Designing a minibinder against a Leifsonia YbjN domain-containing protein

The binder covers a patch of beta sheet on a YbjN domain-containing protein from Leifsonia, along with neighbouring loops and helices. This surface mixes aromatic rings and methionines with acidic and basic side chains.

Target sequence: MTTADPPAADAVSAFLDDYAQQRPEAARFARLLLDDGSRVVSAWGPEQMAVWHLEVQRGGMLVMFHSERGYAEWPRIVRSSVPGPHWDEYRPIGLAVFAWARAHGVPFRLDGPDDFDHDLEAYGLDALDWLDRVGDAPLQRVYQAWIDHRLARGARDESRQRSHAVAAMEAAAGGGHVGN

Starting binder, 72 residues: MTLDEVFDYLYDNLEDDDAKDEYRFIFRYYYVKKGMEPSEAIIKAMEELIEKYPDLPGADEILEFIKENLGS

In silico complex, binder last:
């Protein structure tokens, strides 16, 4: 007759316990979201290839937590849409925090992809709520700068390529320097 | 080759960590959200990655390898 379609809270907690082994700060952020009333909109797994994910909604924003074959990825965000966001619309949450920090004069450093879940407990909710209010453009500018300078160049020196991408993101987030 | 062995090959030969993360995300989209068969999703995700990043080193060779070893 009726069943609970969303996973039980125990299943979500089991995912987050596993996810936390590699990304403990992002896992704590997921629990913060849930404790602050965010809704589980999708949970899946474990499936073939040990694929797990958890997607939660806060306001108009979705946050995706994903693990595959023991690789816990930094969370991604996207604006909720019908019938659902395309894969190419999701953005690393660290870029959202970066864009928010620059817009608000908050010191924040992003040293590369491995730091895309840095300081989420401190700033993650503020970044989400801000983007929900102001729209996607600030995040999209930073993301486009990252992708254009990170992957499109095909460079094998990841450290140098990452530094170029960060510099491009700084420019995209701040625009020009007036009166310099 | 098993699916796990194909993923091992793929991740060993994608030399960019951002590319690996993007591939995993695209695969999940097709496998989980679109309900695509795993072997089909593996190929589709690599095709999408190459389309988005056409200069990604070695990606065409990887795609050909996985097609040959998953092929039917």
């Amino acid at each position: 007759m009726t069943t609970a379609d969303p996973p039980a809270a125990d299943a979500v907690s089991a995912f987050l316990d596993d996810y936390a082994q590699q990304r403990p700060e992002a896992a704590r952020f997921a629990r913060l979201l849930l404790d602050d009333g965010s809704r589980v909109v999708s949970a899946w797994g474990p499936e073939q290839m040990a694929v797990w994910h958890l997607e939660v909604q806060r306001g108009g924003m979705l946050v995706m937590f994903h693990s595959e074959r023991g690789y816990a990825e930094w969370p991604r965000i996207v604006r909720s849409s019908v019938p659902g966001p395309h894969w190419d619309e999701y953005r690393p949450i660290g870029l959202a925090v970066f864009a928010w920090a620059r817009a608000h004069g908050v010191p924040f450093r992003l040293d590369g992809p491995d730091d895309f879940d840095h300081d989420l407990e401190a700033y993650g909710l503020d970044a989400l709520d801000w983007l929900d209010r102001v729209g996607d453009a600030p995040l999209q500018r930073v993301y486009q700068a990252w992708i254009d300078h990170r992957l499109a160049r095909g460079a094998r020196d990841e450290s140098r390529q990452r530094s170029h991408a960060v510099a491009a993101m700084e420019a995209a987030a701040g625009g020009g320097h007036v009166g310099n | 080759m098993t699916l796990d062995e194909v993923f091992d090959y793929l991740y060993d030969n994608l030399e960019d960590d951002d590319a690996k993360d993007e591939y995993r995300f695209i695969f999940r989209y097709y496998y989980v959200k679109k309900g695509m068969e795993p072997s089909e999703a593996i190929i589709k995700a690599m095709e999408e990655l190459i389309e988005k990043y056409p200069d990604l080193p070695g990606a065409d060779e990887i795609l050909e390898f996985i097609k040959e070893n998953l092929g039917s």

All structures and binding outcomes here are computer predictions, not measurements. Each mutant is made from the running best, initially the starting binder, and compared with it. Mutations always refer to the binder.

Mutant 1. Y31, on helix 2, grazes target Q48 and V51, while loop residue P57 brushes target G154. Is it correct to say that Y31N with P57Q outperforms the running best in predicted binding? Prediction: No, performance is on par, and neither is kept. N31 has no lasting contact and Q57 still brushes target G154, suggesting that the old contacts contribute little.

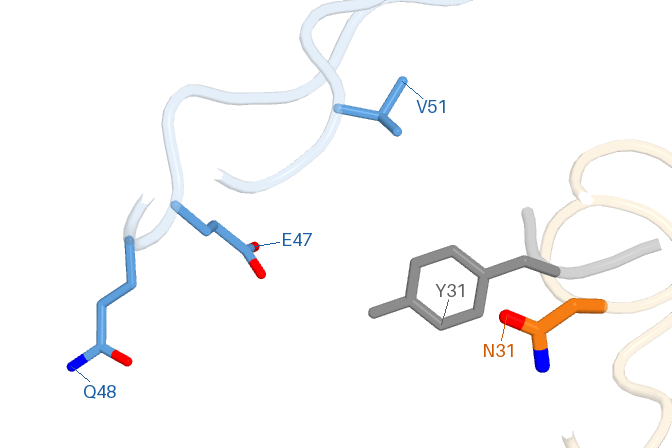
Y31N near target E47, Q48 and V51, with the old side chain gray, the new one orange and target residues blue. In every panel, a dashed line is a polar contact in that particular model; a bond that most other predictions lack is treated as absent in the text.

Mutant 2. P38, on helix 3, has no regular partner on the target. Should someone ordering P38V expect better or worse binding? Prediction: Neither, it is about the same, so proline stays. V38 only skims target Q48 and M49, probably too lightly to matter.

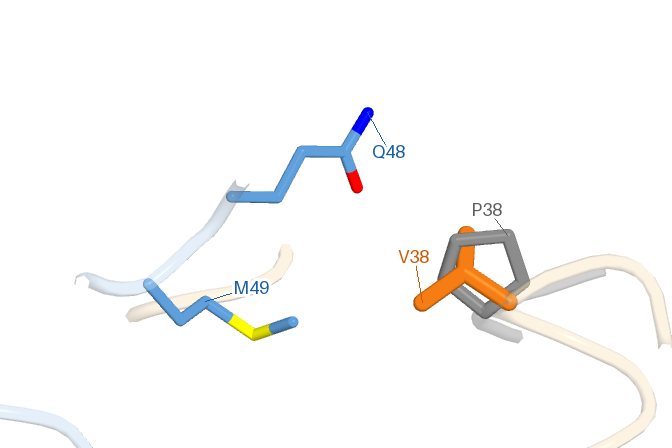
P38V beside target Q48 and M49.

Mutant 3. On helix 2, F25 rests against target M64, R76, W87 and Y90, I26 against target W87, and V32 against target W44. P57 brushes target G154. Do F25Y, I26A, V32N and P57E push predicted affinity up or down? Prediction: Far down, and all are dropped. No reliable bound arrangement emerges. Altering several nonpolar contacts at once may undermine the helix's fit, but no single mutation can be blamed.

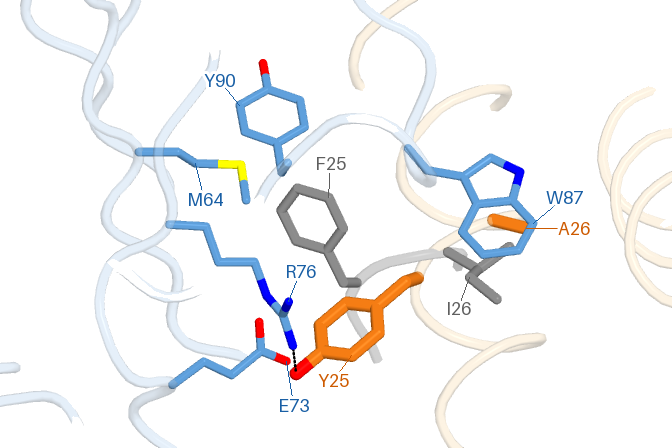
F25Y and I26A with target M64, E73, R76, W87 and Y90.

Mutant 4. L3, on helix 1, leans on target M49, and D18, on helix 2, forms a salt bridge with target R150. Good or bad for modelled binding: L3I with D18Q? Prediction: Neither, and the running best stands. I3 hardly reaches target M49, while Q18 lies against target W146 and L151. That packing may offset the lost salt bridge.

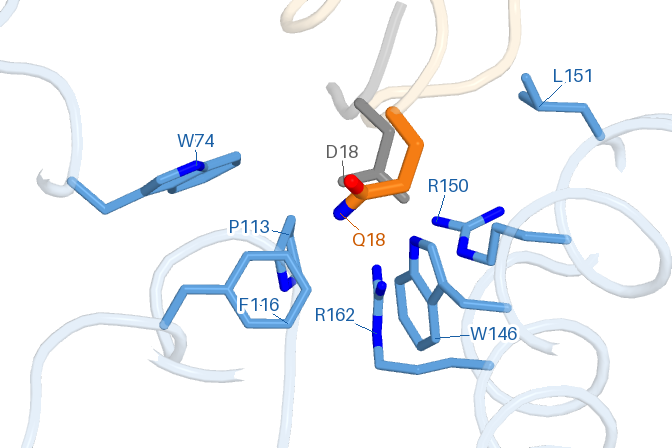
D18Q among target W146, R150 and L151.

Mutant 5. L3 touches target M49, Y29 on helix 2 meets target H86 and W87, and E48 on helix 3 also meets that tryptophan. E64, on helix 4, has no stable contact. How is the mutant with L3P, Y29F, E48D and E64Q expected to fare? Prediction: Far better, and it becomes the running best. F29 nestles against target P85, H86, W87 and Y90, and D48 adds a hydrogen bond to target W87. P3 only grazes target M49, and Q64 remains uninvolved. A closer fit around the tryptophan is a plausible cause, though no mutation is isolated.

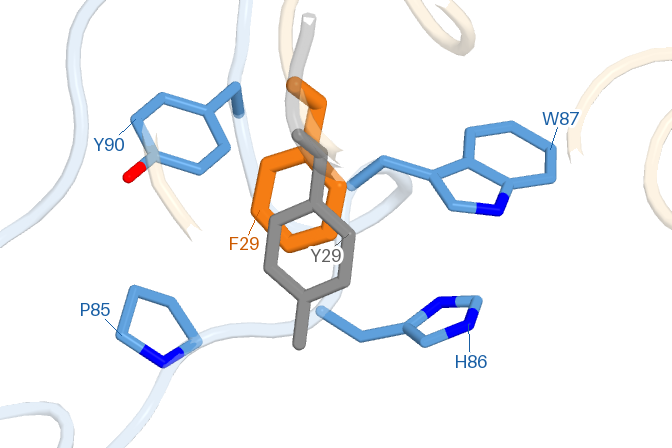
Y29F with target P85, H86, W87 and Y90.

Mutant 6. F25 now sits among target M64, H66, E73, R76, W87 and Y90, and K52, on helix 3, lies along target W87. Is it correct to expect F25Y with K52N to outperform the running best? Prediction: No, it underperforms badly and is discarded. The complex cannot be modelled with confidence. Both mutants containing F25Y share this result, hinting that the site cannot accommodate a polar hydroxyl, although each carries other mutations.

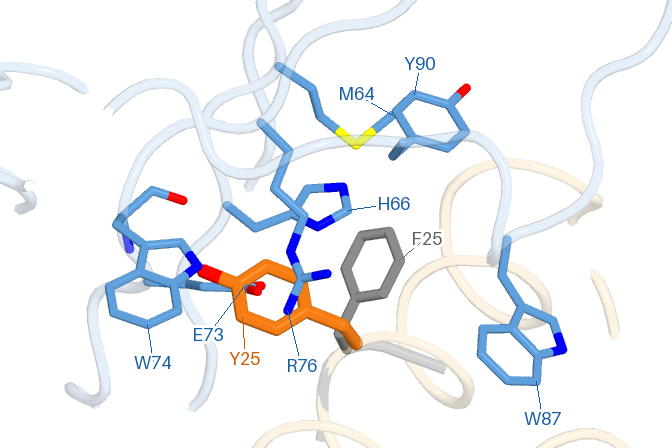
F25Y laid onto the earlier design's pose, among target M64, H66, R76, W87 and Y90.

Mutant 7. D4, on helix 1, touches target M49 and pairs with target R69, while F29 contacts target P85, H86, W87 and Y90. Is D4T with F29L expected to bind better or worse? Prediction: Much worse, so neither is kept. The binder's placement becomes uncertain. Losing the acidic charge, the broad aromatic face or both could be responsible.

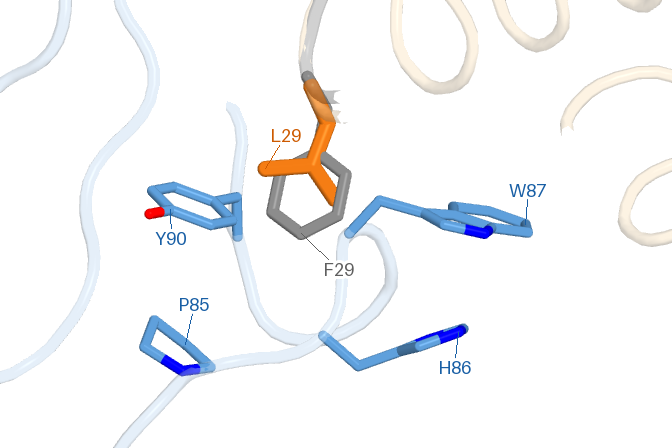
F29L laid onto the earlier design's pose, near target P85, H86, W87 and Y90.

Mutant 8. D8, on helix 1, forms a salt bridge with target R69, while D21, on helix 2, has no persistent partner. Nearby R24 pairs with target E68, touches target Y71 and lies close to the like-charged target R69. K52 rests on target W87. Do D8L, D21A, R24H and K52R move computed affinity up or down? Prediction: Down, and none carries forward. L8 loses contact, A21 makes only glancing contacts, H24 hydrogen-bonds to target E68, and R52 stays on target W87. The lost salt bridges may explain the decline.

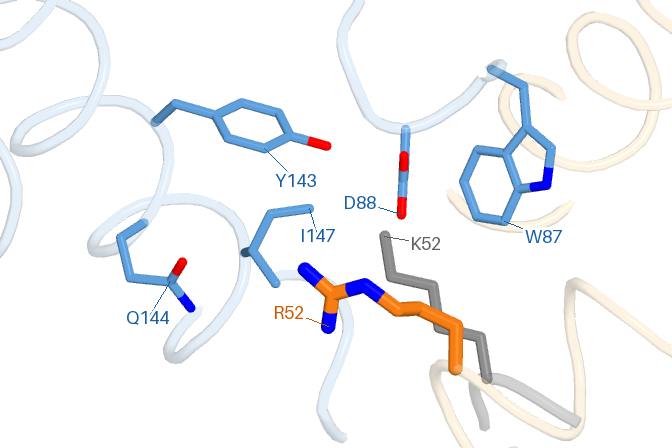
K52R near target W87, D88, Y143 and I147.

Mutant 9. Loop residue E37 just reaches target Q48. Good or bad for predicted binding: E37I? Prediction: Neither good nor bad, so glutamate stays. I37 finds no lasting partner, consistent with a position at the margin of the interface.

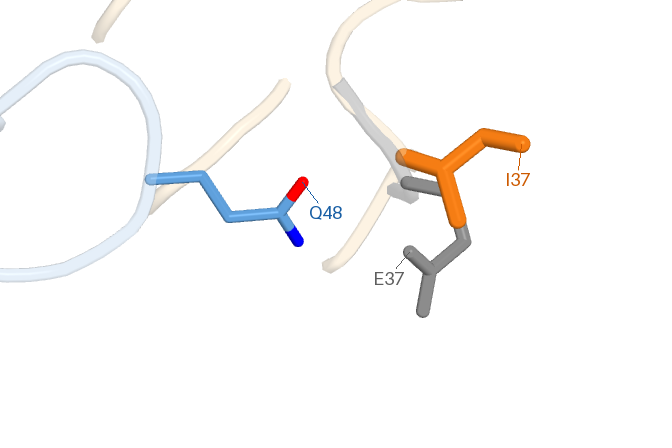
E37I beside target Q48.

Mutant 10. R28, on helix 2, lies against target H66 and E73 and forms salt bridges with target E68 and E73. How should R28V fare compared with the running best? Prediction: It fares better and takes over as the running best. V28 fits against target V51 and H66, and binder F7 and D21 gain contacts with target E68 and W74, respectively. A compact nonpolar group seems to suit this part of the sheet, perhaps because arginine's salt bridges do not repay the cost of burying its charge.

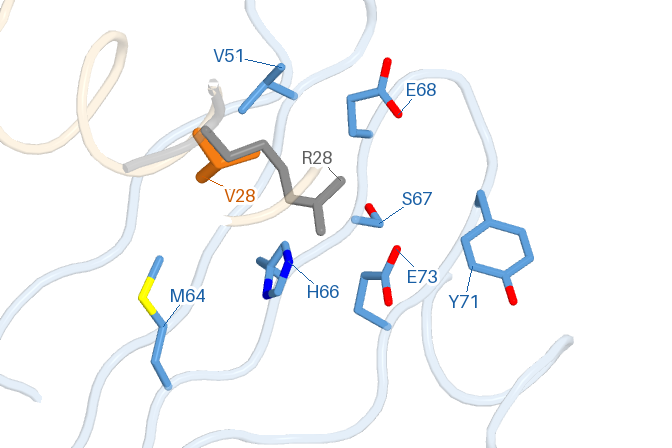
R28V with target V51, H66, E68 and E73.

Mutant 11. F29 contacts target H86, W87 and Y90. Y31 rests on target Q48 and V51, hydrogen-bonding to the glutamine's backbone. Is it correct to say that F29Y with Y31I improves modelled binding? Prediction: Yes, it outperforms the running best and replaces it. Y29 keeps the ring's contacts and adds a hydrogen bond to the backbone of target P85, while I31 sits on target V51. Binder E15 also gains a salt bridge with target R156. The new polar bonds or the nonpolar pairing could each help, and their shares cannot be separated.

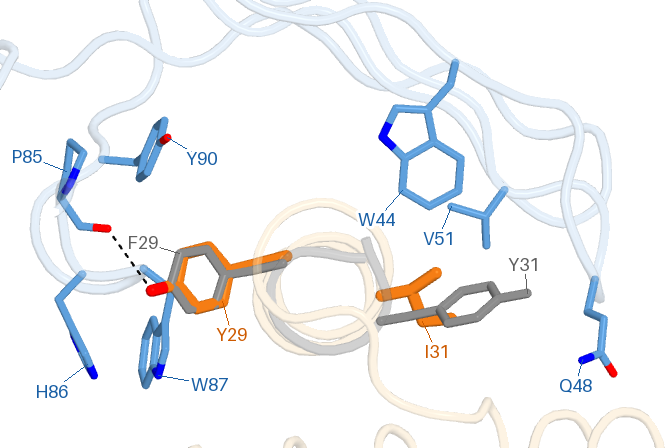
F29Y and Y31I with target Q48, V51, P85, H86, W87 and Y90.

Mutant 12. F25 is surrounded by target M64, H66, R76, W87 and Y90. Should someone ordering F25I expect better or worse binding? Prediction: Far worse, so phenylalanine stays. I25 touches target H66, E73 and R76 but no longer reaches target M64, W87 or Y90, and binder R24 and F27 also lose contacts. Being nonpolar is apparently insufficient here without the ring's reach and flat shape.

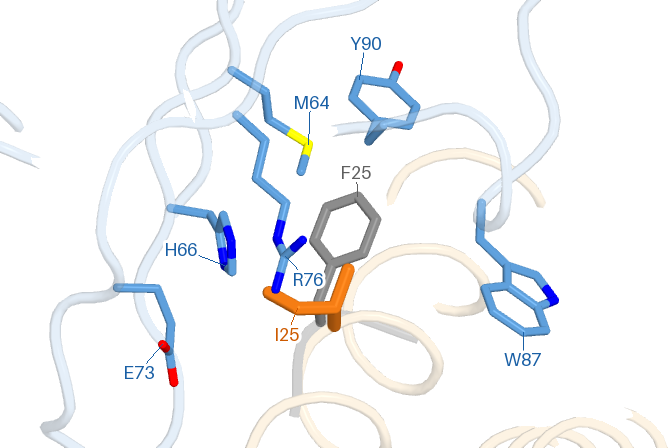
F25I among target M64, H66, E73, R76, W87 and Y90.

Mutant 13. D4 touches target M49 and pairs with target R69, and I26 leans on target W87. Do D4I and I26Y push predicted affinity up or down? Prediction: Sharply down, and both are set aside. Without a dependable model of the complex, contacts cannot settle why. Isoleucine cannot form the salt bridge, and the larger tyrosine might crowd target W87.

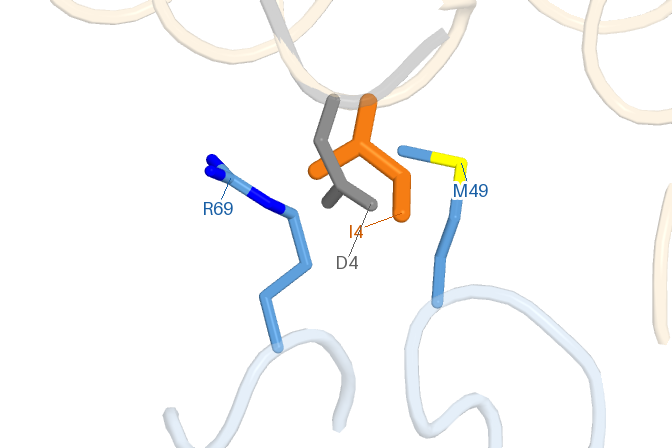
D4I laid onto the earlier design's pose, beside target M49 and R69.

Mutant 14. On helix 1, P3 touches target M49 and V6 has no regular contact. V28 meets target V51, H66 and E68, and I31 meets target V51. Good or bad for computed binding: P3D, V6A, V28R and I31Y? Prediction: Very bad, and the running best stands. R28 hydrogen-bonds to target H66 and pairs with target E73, but sits near the positive target R76. Y31 shifts to target W44, D3 grazes target M49, and A6 stays uninvolved. Repulsion at position 28 would fit the earlier gain from R28V, though the other mutations may contribute.

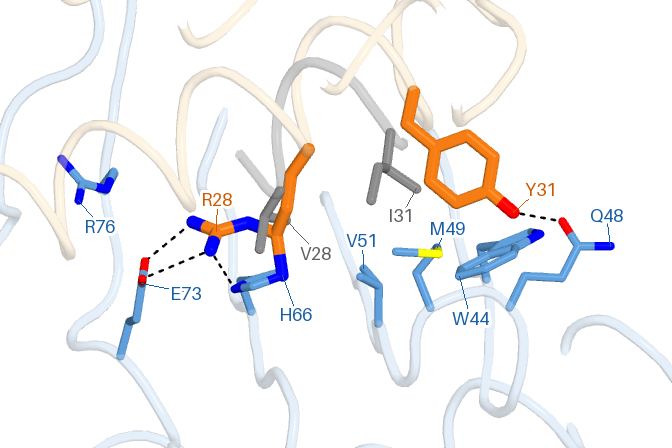
V28R and I31Y with target W44, V51, H66, E73 and R76.

Mutant 15. F7, on helix 1, lies against target M49 and R69. How is F7D expected to fare? Prediction: About equally, and it is not adopted. D7 keeps both partners and forms a salt bridge with target R69, but approaches the acidic target E68. Attraction and repulsion may roughly cancel.

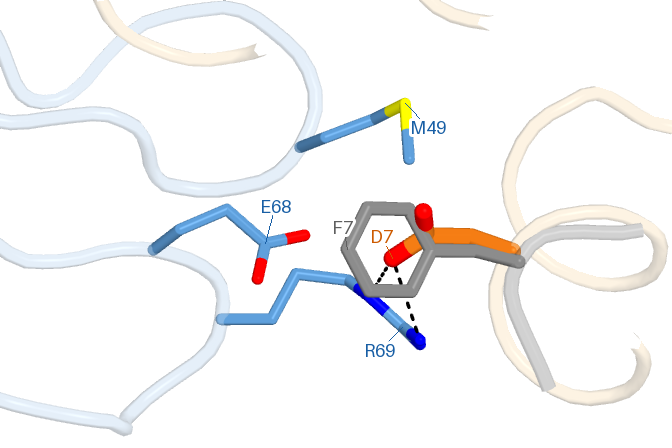
F7D beside target M49, E68 and R69.

Mutant 16. On helix 2, A19 skims target L151, F27 covers target M49, V51 and E68, and Y29 contacts target P85, H86, W87 and Y90. D48 hydrogen-bonds to target W87. Is it correct to expect A19Q, F27Y, Y29I and D48Q together to outperform the running best? Prediction: No, they fall far short and are dropped. Q19, Y27 and Q48 preserve their predecessors' contacts. I29 touches target M64, W87 and Y90 but loses target H86 and the hydrogen bond to target P85. This suggests a need for the ring at position 29, although helix 1 also loses contacts and no mutation is isolated.

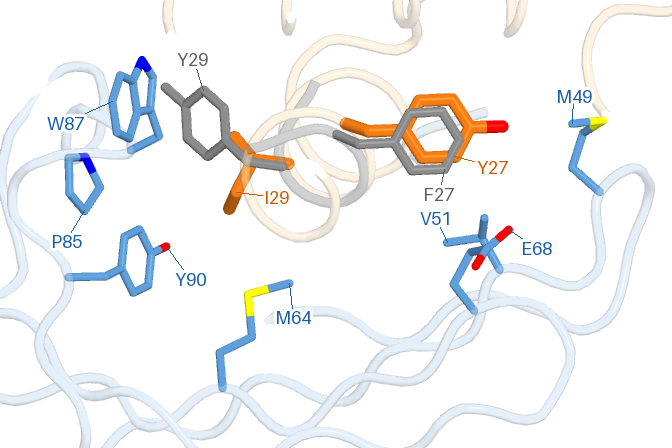
Y29I and F27Y with target M49, V51, M64, E68, P85, W87 and Y90.

The best design overall is mutant 11, predicted to bind far better than the start. It carries L3P, R28V, Y31I, E48D and E64Q, with position 29 back at its original tyrosine.

Final sequence: MTPDEVFDYLYDNLEDDDAKDEYRFIFVYYIVKKGMEPSEAIIKAMEDLIEKYPDLPGADEILQFIKENLGS

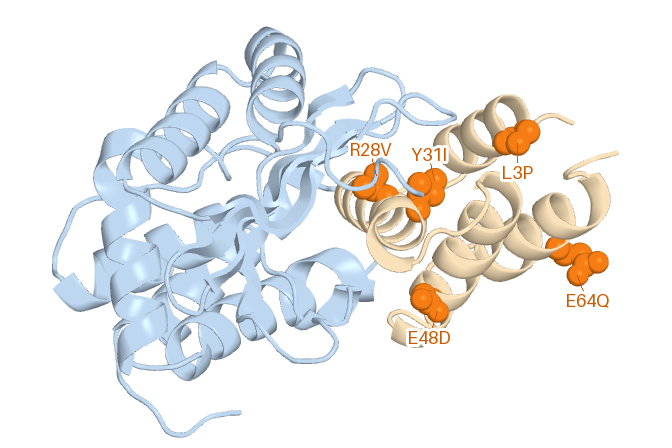
The whole final complex, with the target pale blue, the binder pale orange and side chains that differ from the start as orange spheres.

The predictions favor an interface carried by binder helix 2. They prefer phenylalanine at position 25, reaching from the target's sheet to its W87 and Y90, and phenylalanine or tyrosine at 29, beside target H86 and W87. At 28, compact valine is favored over arginine. Isoleucines at 26 and 31 and aspartate at 48 supply further contacts with target W87 and V51, though none is tested alone.

Around this core, the favored design pairs binder D4 and D8 with target R69, and binder R24 with target E68 and E73. Binder positions 7, 18, 37 and 38 tolerate the replacements tried. The predictions argue most directly against isoleucine at 25 and arginine at 28. Less certainly, because the evidence comes from combined mutations, they discourage tyrosine at 25 or 26, an aliphatic side chain at 29, and removing the charges that pair with target E68 and R69.